Point mutations in a minibinder designed against bacterial dephospho-CoA kinase

The starting design is a 63-residue minibinder that lays two helices against a largely helical surface of bacterial dephospho-CoA kinase, the enzyme that completes coenzyme A synthesis. All structures and binding effects described here are computed, not measured, and may be mistaken.

Target sequence: MKIIGIGGMNGSGKDTVAKYLSEKFGFLNASATEMFLEELKKRGWPPDRESKRKLSAEWRREFGLGVIVDKGVELFNADPKKYKGLAVGSLRNPGEADRVHELGGIMLWVDAEPSIRYERIQKNLAERKGTHVEENKTFEEFLAEEKAEMKHSGDAATLSMGDVKARADITLDNSANVDSFKKTIEKALAAYL

Starting binder sequence: MPEADLFNHLRVVRIQFRFARAHKRAGGARNQRRYRFFYRSALAAYRYLREEFAARGLPLSLD

Predicted complex (target, then binder):
Amino acid sequence: MKIIGIGGMNGSGKDTVAKYLSEKFGFLNASATEMFLEELKKRGWPPDRESKRKLSAEWRREFGLGVIVDKGVELFNADPKKYKGLAVGSLRNPGEADRVHELGGIMLWVDAEPSIRYERIQKNLAERKGTHVEENKTFEEFLAEEKAEMKHSGDAATLSMGDVKARADITLDNSANVDSFKKTIEKALAAYL
Amino acid sequence: MPEADLFNHLRVVRIQFRFARAHKRAGGARNQRRYRFFYRSALAAYRYLREEFAARGLPLSLD
């Protein structure tokens, strides 16, 4: 069982990595976002930020800091001949990255040029809210918020994107197009896949 | 399934069993729930690996 944990910058297209590993290499795509949404639905909780925060805190108390990775392992083990490996996407907690390494997996960090990431985020917001929504966040405000998210806490229990990045074994660049990025994924993971 | 992938999976299963047993030894209601979660997950995979190792004539043990 190969385990690949995935973190990355907002707007980097990090979801493409887990999707490609699933479609091309037979990996289970264990999305943290989908795990939270499925559980919130079961509980009848709204799929909002506060409910996700409460559920995340509950799971960490109940199952430990690596709960997302361990739930991904449980899903894999429920049908172990179906998949070649486990991809755990959207990791934002350094305790999850540590769990990936404890299980002998590797951590990926997905990035792209800041202007490209900003444009992707603005496009996604426009598509969800329609054309009349004024996008008030400037590029400078985006960079400032991102810098704050990237600050290291030094505490594995604290949510910190910078602490996840510090645990990355491989960094992937997604500044170009999706076909170029797929080649980048294959080249970077050739010895592991 | 390549043999190397079966051994990698067995390594994960062994880690999960040790983790489950550590929670069982620690005791208390939360640690019993953690034990059951990790143990059941590992056991499902172990049953599969036992069959695969037997079919290939490979020895299998837990530590």
């Amino acid at each position: 069982m190969k385990i690949i944990g995935i973190g990355g910058m907002n707007g980097s297209g990090k979801d493409t990595v887990a999707k490609y590993l699933s479609e091309k290499f037979g990996f289970l795509n264990a999305s943290a976002t989908e795990m939270f949404l499925e559980e919130l639905k079961k509980r009848g909780w709204p799929p909002d930020r506060e409910s996700k925060r409460k559920l995340s805190a509950e799971w960490r108390r109940e199952f430990g800091l690596g709960v997302i990775v361990d739930k991904g392992v449980e899903l894999f083990n429920a049908d172990p001949k179906k998949y070649k490996g486990l991809a755990v996407g959207s990791l934002r907690n350094p305790g999850e990255a540590d769990r990936v390494h404890e299980l002998g997996g590797i951590m990926l960090w997905v990035d792209a040029e800041p202007s490209i990431r900003y444009e992707r985020i603005q496009k996604n917001l426009a598509e969800r809210k329609g054309t009349h929504v004024e996008e008030n966040k400037t590029f400078e405000e985006f960079l400032a918020e991102e810098k704050a998210e990237m600050k290291h806490s030094g505490d594995a229990a604290t949510l910190s994107m910078g602490d996840v990045k510090a645990r990355a074994d491989i960094t992937l660049d997604n500044s170009a197009n999706v076909d170029s990025f797929k080649k980048t994924i294959e080249k970077a993971l050739a010895a592991y896949l | 399934m390549p043999e190397a992938d079966l051994f990698n999976h067995l390594r994960v299963v062994r880690i999960q069993f040790r983790f489950a047993r550590a929670h069982k030894r620690a005791g208390g209601a939360r640690n019993q729930r953690r034990y059951r979660f990790f143990y059941r997950s590992a056991l499902a995979a172990y049953r599969y690996l036992r069959e695969e190792f037997a079919a290939r004539g490979l020895p299998l043990s837990l530590d």

On binder helix 1, D5 pairs backbone to backbone with target M1 and forms a salt bridge with K2. Binder H9 lies against target M1, F76 and P80 and hydrogen-bonds to N77. Binder R11, V12, I15, Q16 and F19 cover target M1, D70, R99 and L103 between them. On helix 2, binder R30, R33 and R34 gather around target R61 to F63, while binder F37 and F38 rest near target D70. Binder S41, A45 and Y48 continue along the target helix from E74 to K81.

Every mutation is in the binder. Each variant is made from, and compared with, the best design so far, called the incumbent.

(1) S41Y, in helix 2, is predicted to be deleterious. The serine sits against target E74 and hydrogen-bonds to N77 through both side chain and backbone. Tyrosine touches target E74, N77 and A78 but loses that bonding, and binder Q16 turns from target D70 and R99 to N77. A small polar residue seems to suit this close approach better than a large ring.

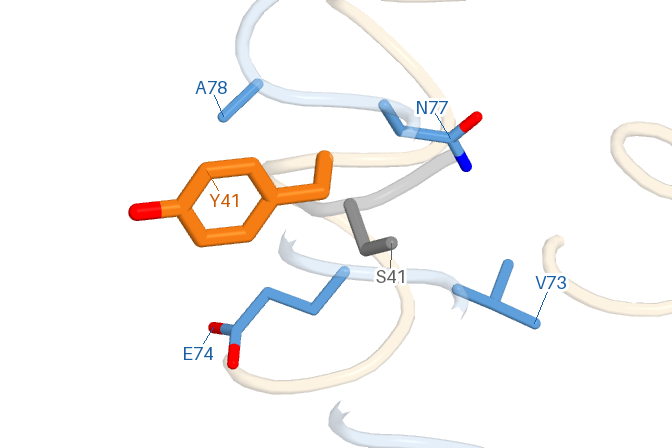
S41Y beside target V73, E74, N77 and A78, with the old side chain in gray, the new one in orange and target residues in blue. Only one of the repeated predictions is pictured each time, with dashes for its possible hydrogen bonds; the description keeps to bonds found in a majority of the models.

(2) R11Y, in helix 1, is computed to be neutral. Arginine donates a hydrogen bond to the backbone of target L103, whereas tyrosine leans against that residue, and binder N8 gains a backbone bond to target M1. The polar and nonpolar arrangements appear roughly interchangeable, and R11 stays.

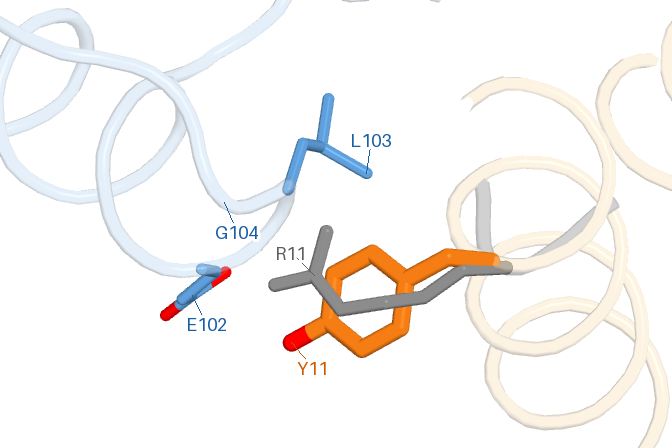
R11Y with target E102, L103 and G104.

(3) N8Q, also in helix 1, leaves predicted stability essentially unchanged. Asparagine only grazes target M1, and the longer glutamine settles against it. Binder R11, however, loses its hydrogen bond to the backbone of target L103. The gain and loss may cancel, and the starting design remains the incumbent.

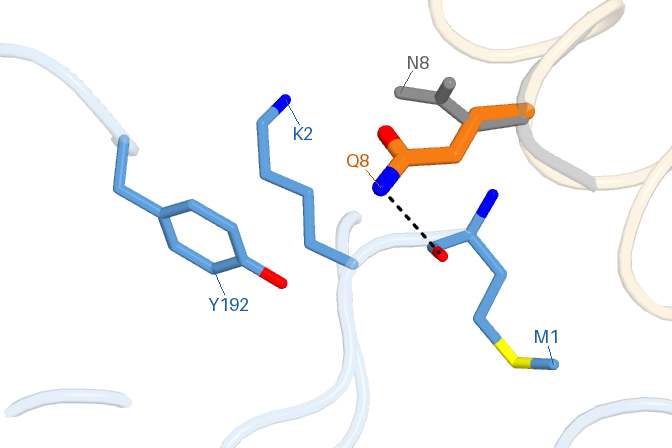
N8Q with target M1, K2 and Y192.

(4) A45G, in helix 2, is predicted to stabilize the complex. Alanine presses on target N77; glycine hardly reaches it, and the neighboring binder A44 takes over the contact. Glycine usually costs a helix some stability, so the gain suggests that removing the methyl group lets the two helices fit together more comfortably. This variant becomes the incumbent.

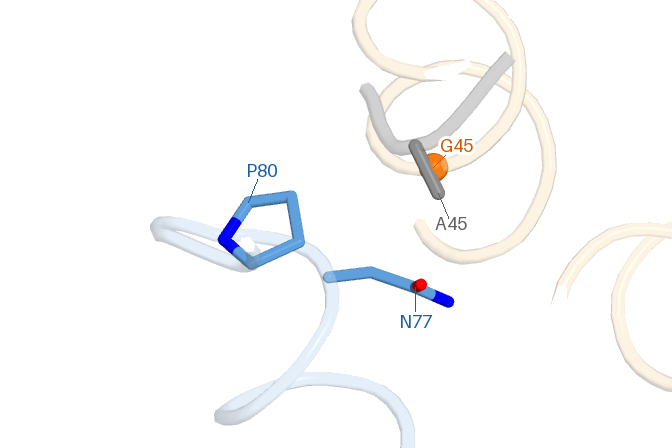
A45G next to target N77 and P80.

(5) G45S is predicted to be strongly deleterious. Serine both contacts and hydrogen-bonds to target N77, which glycine scarcely touches, but binder A44 loses its hold on that residue. Across glycine, alanine and serine, the smallest fares best. Space is probably so limited here that a new hydrogen bond cannot pay for the added bulk, and G45 is kept.

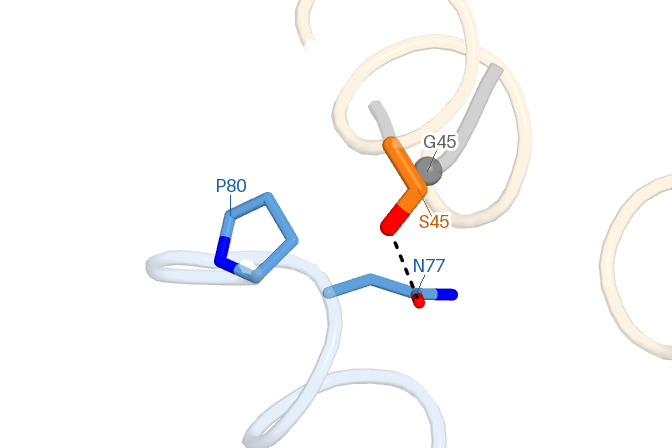
G45S next to target N77 and P80.

(6) V12S, in helix 1, is computed to be highly unfavorable. Valine rests against target M1, while serine makes only glancing contact with M1 and L103. The mutation likely removes useful nonpolar surface and leaves a hydroxyl group among hydrophobic neighbors with no good partner.

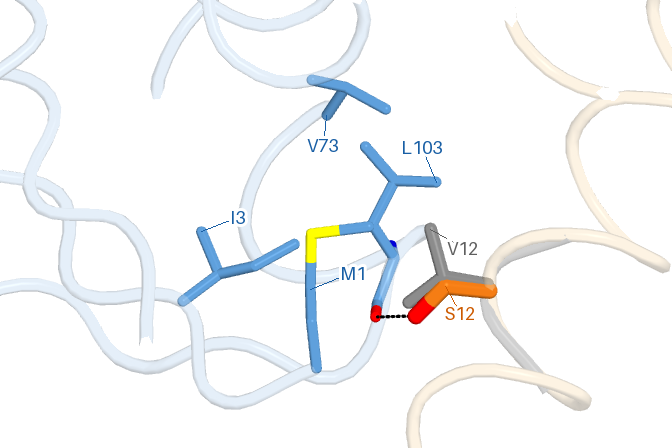
V12S among target M1, I3, V73 and L103.

(7) V12A is predicted to destabilize the complex, though less severely than serine does. Alanine also falls short of target M1 and L103. Binder D5 gains contact with target K2, and binder H9 loses contact with target P80. Together, the two variants suggest that position 12 needs both the size and the nonpolar character of valine, which is retained.

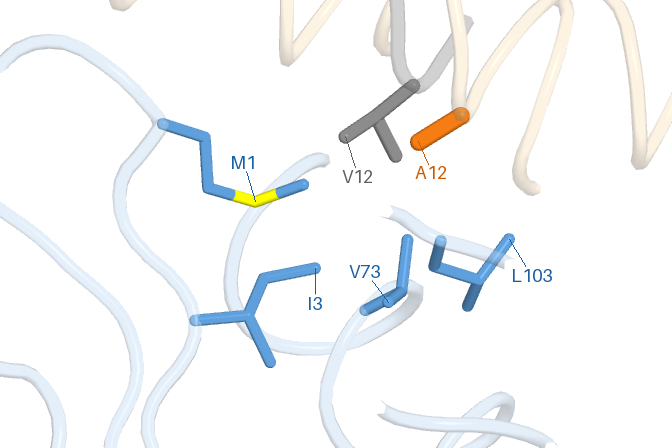
V12A among target M1, I3, V73 and L103.

(8) N8Q, now made in the design carrying A45G, is predicted to be beneficial. In this background the asparagine has a backbone hydrogen bond to target M1, and glutamine instead reaches the backbone of target L103. Binder V12 gains contact with target L103, and binder D5 with target K2. The extra methylene apparently lets the amide span the gap. The same mutation was computed to be neutral in variant 3, so its value seems to depend on the surrounding pose. The A45G/N8Q design becomes the incumbent.

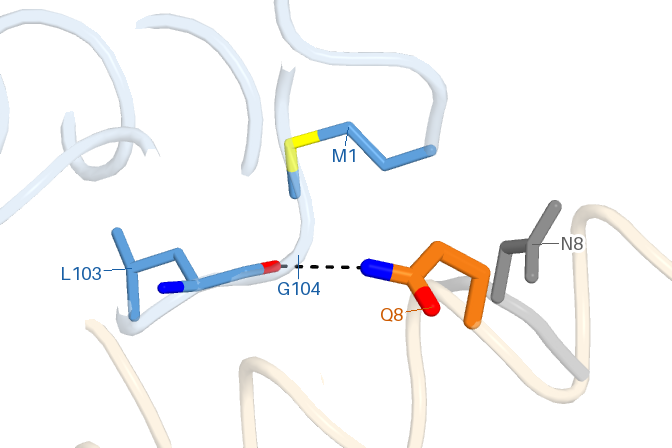
N8Q with target M1, L103 and G104.

(9) R34N, in helix 2, is predicted to destabilize the complex severely. Arginine hydrogen-bonds to the backbone of target R61 and E62 and lies against F63. With asparagine, the binder cannot be placed on the target with confidence, so its new contacts are unknown. Exposed carbonyls at the end of a helix are good partners for a long, positively charged donor, and asparagine is probably too short to substitute.

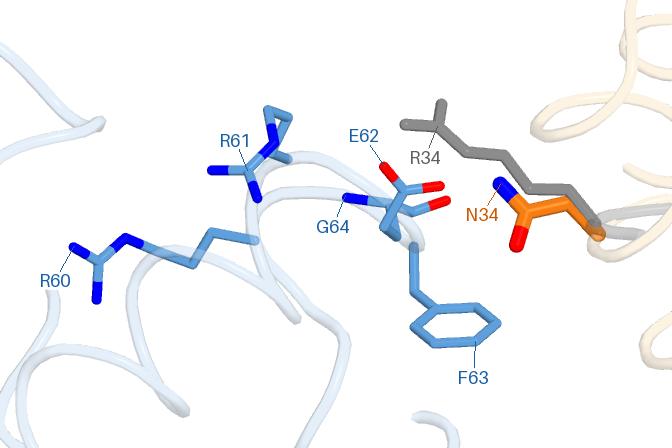
R34N, laid onto the incumbent's pose, with target R60, R61, E62, F63 and G64.

(10) F37G, a turn further along helix 2, is computed to be very unfavorable. The phenyl ring spans target D70, K71 and E74, and without it no reliable binding mode emerges. Although these target residues are charged, the carbon portions of their side chains can support an aromatic ring. Glycine removes that packing and may also loosen the binder helix.

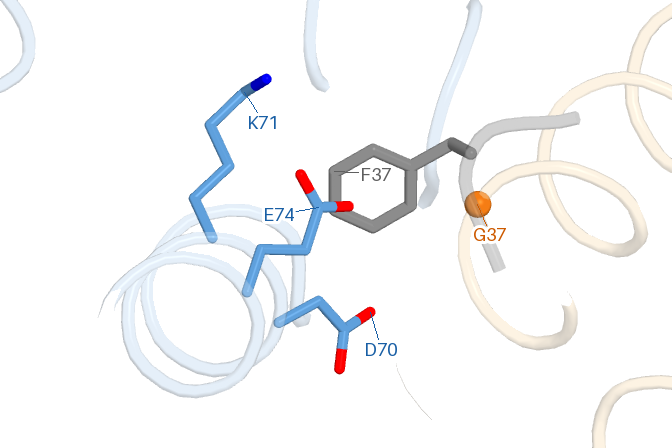
F37G opposite target D70, K71 and E74.

(11) H9D, in helix 1, carries a large predicted penalty. Histidine contacts target M1, F76 and P80 and hydrogen-bonds to N77, whereas aspartate engages only M1, by contact and a bond to its backbone. Binder Q8 shifts from target L103 to M1, and binder D5 loses its backbone pairing with target M1 and its packing against K2. A short carboxylate seems a poor replacement for a ring that can both pack and hydrogen-bond.

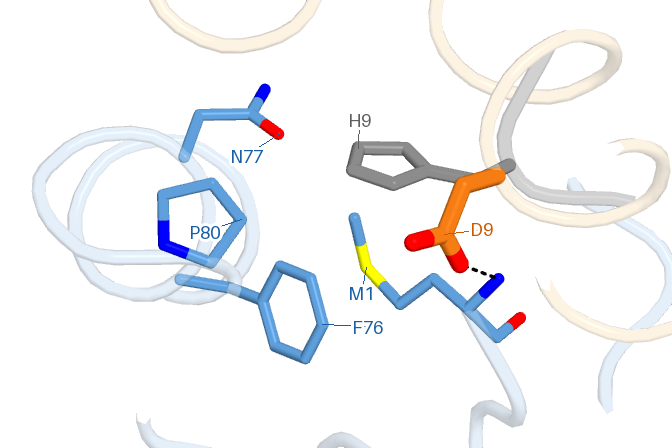
H9D with target M1, F76, N77 and P80.

(12) R33L, in helix 2, is predicted to be markedly deleterious. Arginine forms a salt bridge with target E62, while leucine merely brushes E62 and F63. Binder D5 also loses its packing against target K2. The loss of the charge pair, with little nonpolar contact in return, is the likeliest explanation.

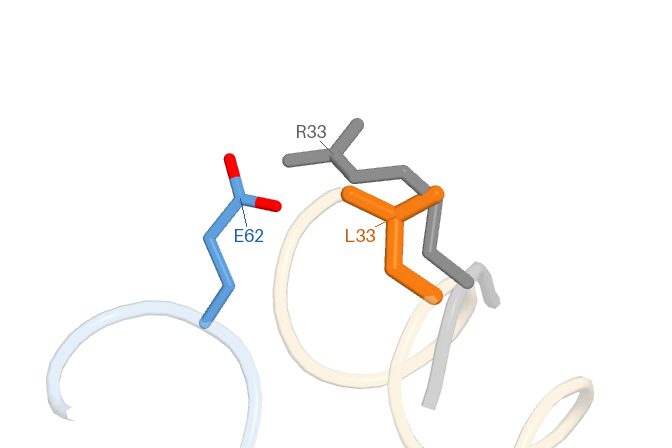
R33L facing target E62.

(13) F38W, in helix 2, is computed to be unfavorable. Phenylalanine lies on target D70; tryptophan keeps that contact and adds F63, which binder F37 now touches too. Farther away, binder H9 loses target P80. The larger ring may nudge the binder out of its preferred seat, although the contacts do not establish this. F38 is retained.

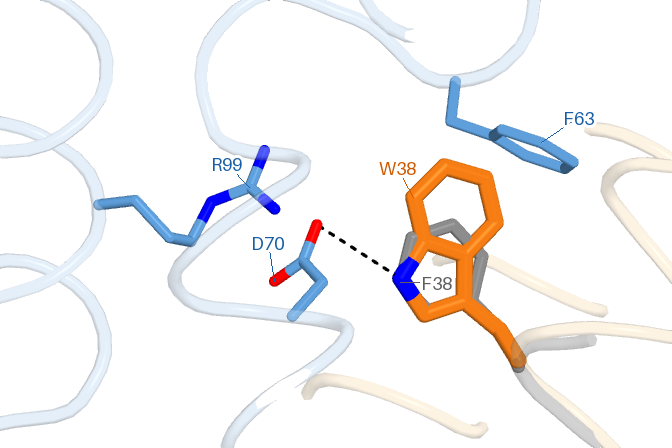
F38W with target F63, D70 and R99.

(14) Y48V, late in helix 2, is predicted to be neutral. Valine contacts target P80 and K81 just as tyrosine does. Binder E52 gains packing and a salt bridge with target K81, while binder D5 loses its packing against target K2. This edge of the interface seems not to need an aromatic ring, though the new salt bridge may offset some loss. The incumbent keeps Y48.

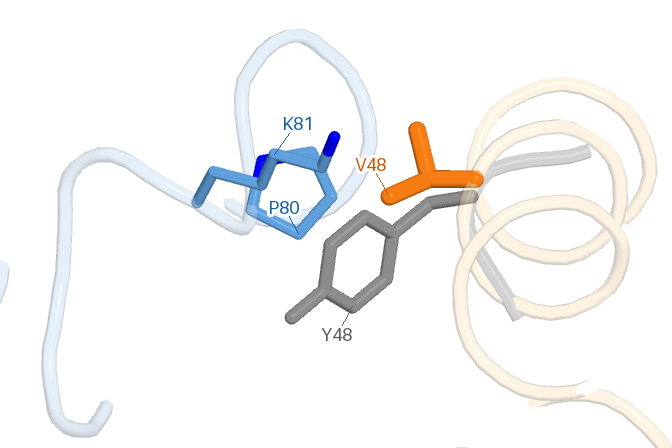
Y48V against target P80 and K81.

(15) R30W, near the start of helix 2, is predicted to destabilize the complex substantially. Arginine packs against target E62 and forms a salt bridge with it, despite lying near the like-charged target R61. Tryptophan keeps only the packing. Binder H9 and F19 lose target P80 and E102, respectively, while binder R34 gains contact with target E62 and binder Q16 moves from target N77 to D70 and R99. Attraction to E62 evidently matters more in the model than relief of the repulsion, though the bulky ring may also contribute.

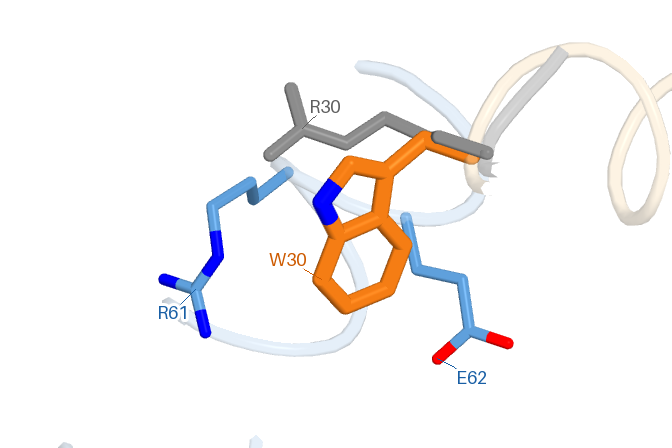
R30W near target R61 and E62.

(16) F38D is computed to be strongly unfavorable. Phenylalanine rests on target D70, and the aspartate variant yields no trustworthy arrangement of the two proteins. A carboxylate here would face target D70, with E74 nearby, so charge repulsion probably adds to the loss of the ring. Of the three residues compared at this position, phenylalanine fares best.

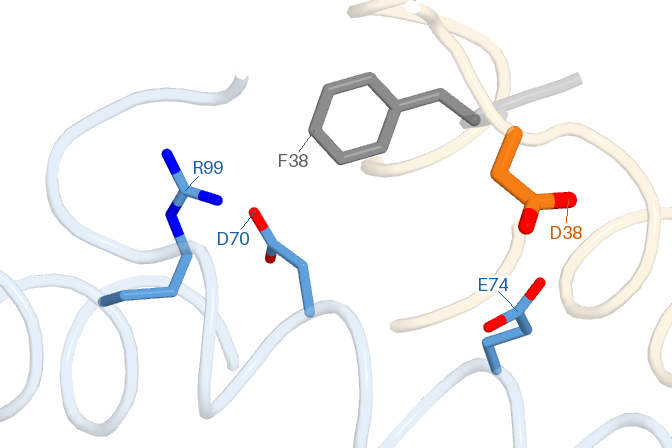
F38D, laid onto the incumbent's pose, with target D70, E74 and R99.

(17) A42L, in helix 2, is predicted to be highly deleterious. Neither alanine nor leucine does more than skim target N77. Elsewhere, binder Q8 loses its bond to target L103, binder D5 loses packing on target K2, binder Q16 exchanges target N77 for D70 and R99, and binder V12 gains target V73. Since the local contact hardly changes, the cost may be indirect, perhaps from leucine disturbing the packing between the binder's own helices.

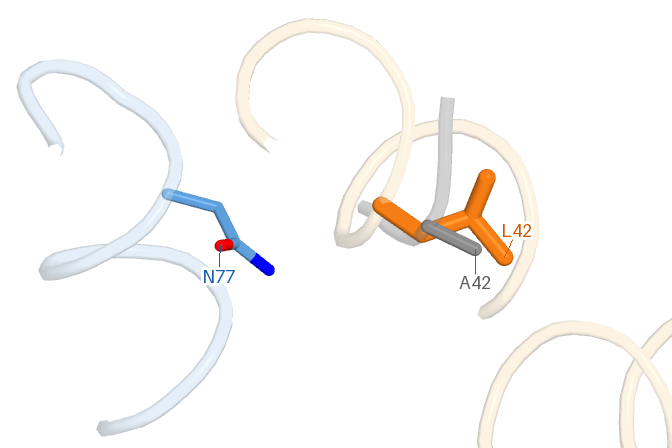
A42L near target N77.

(18) E52W, toward the end of helix 2, is computed to be very unfavorable. Glutamate lies just within reach of target K81, and tryptophan makes no consistent contact with the target. Binder Q8 loses its bond to target L103, binder Q16 again moves from target N77 to D70 and R99, and binder R34 gains contact with target E62. Removing a negative charge near K81 may contribute, but so slight a contact does not explain the size of the effect.

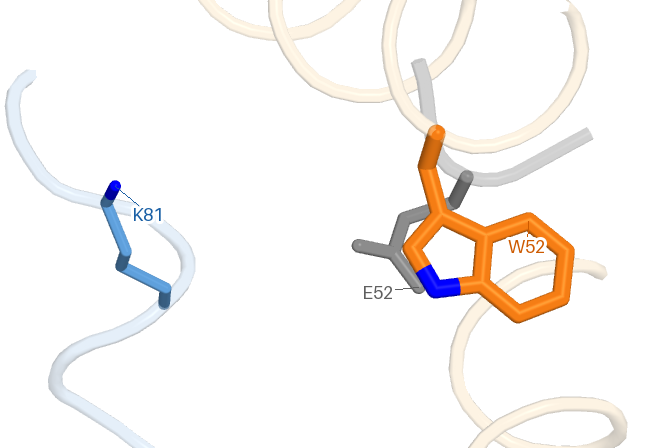
E52W near target K81.

The best design overall is that of variant 8, A45G/N8Q. It is predicted to bind much more favorably than the starting design, and its interface is modelled with confidence.

Final binder sequence: MPEADLFQHLRVVRIQFRFARAHKRAGGARNQRRYRFFYRSALAGYRYLREEFAARGLPLSLD

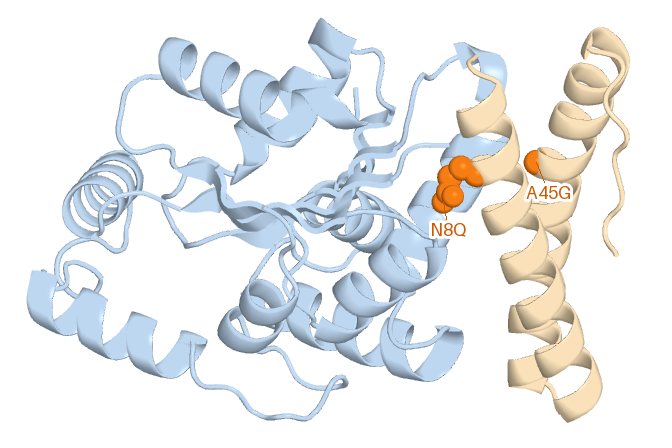
The final complex, with the target in pale blue, the binder in pale orange and the mutated positions 8 and 45 as orange spheres.

The predictions favor a binder that matches three regions of this target. Around target R61 to F63, they favor arginines at binder positions 30 and 33 to pair with E62, and at 34 to reach the target backbone. Along the target helix from D70 to K81, they favor phenylalanines at binder 37 and 38, followed by small residues near target N77: serine at 41, alanine at 42 and glycine at 45. Around target M1 and L103, they favor nonpolar valine at binder 12, histidine at 9 to extend toward target F76, N77 and P80, and, alongside G45, glutamine at 8. Binder positions 11 and 48 each tolerate the one alternative tested, while 52 fares better as glutamate than as tryptophan.

The predictions disfavor removing the arginines or the F37 ring, shrinking V12, placing aspartate at binder 9 or 38, and adding bulk at 38, 41, 42 or 45. Near target N77 in particular, they favor leaving room for the helices to meet over adding another contact.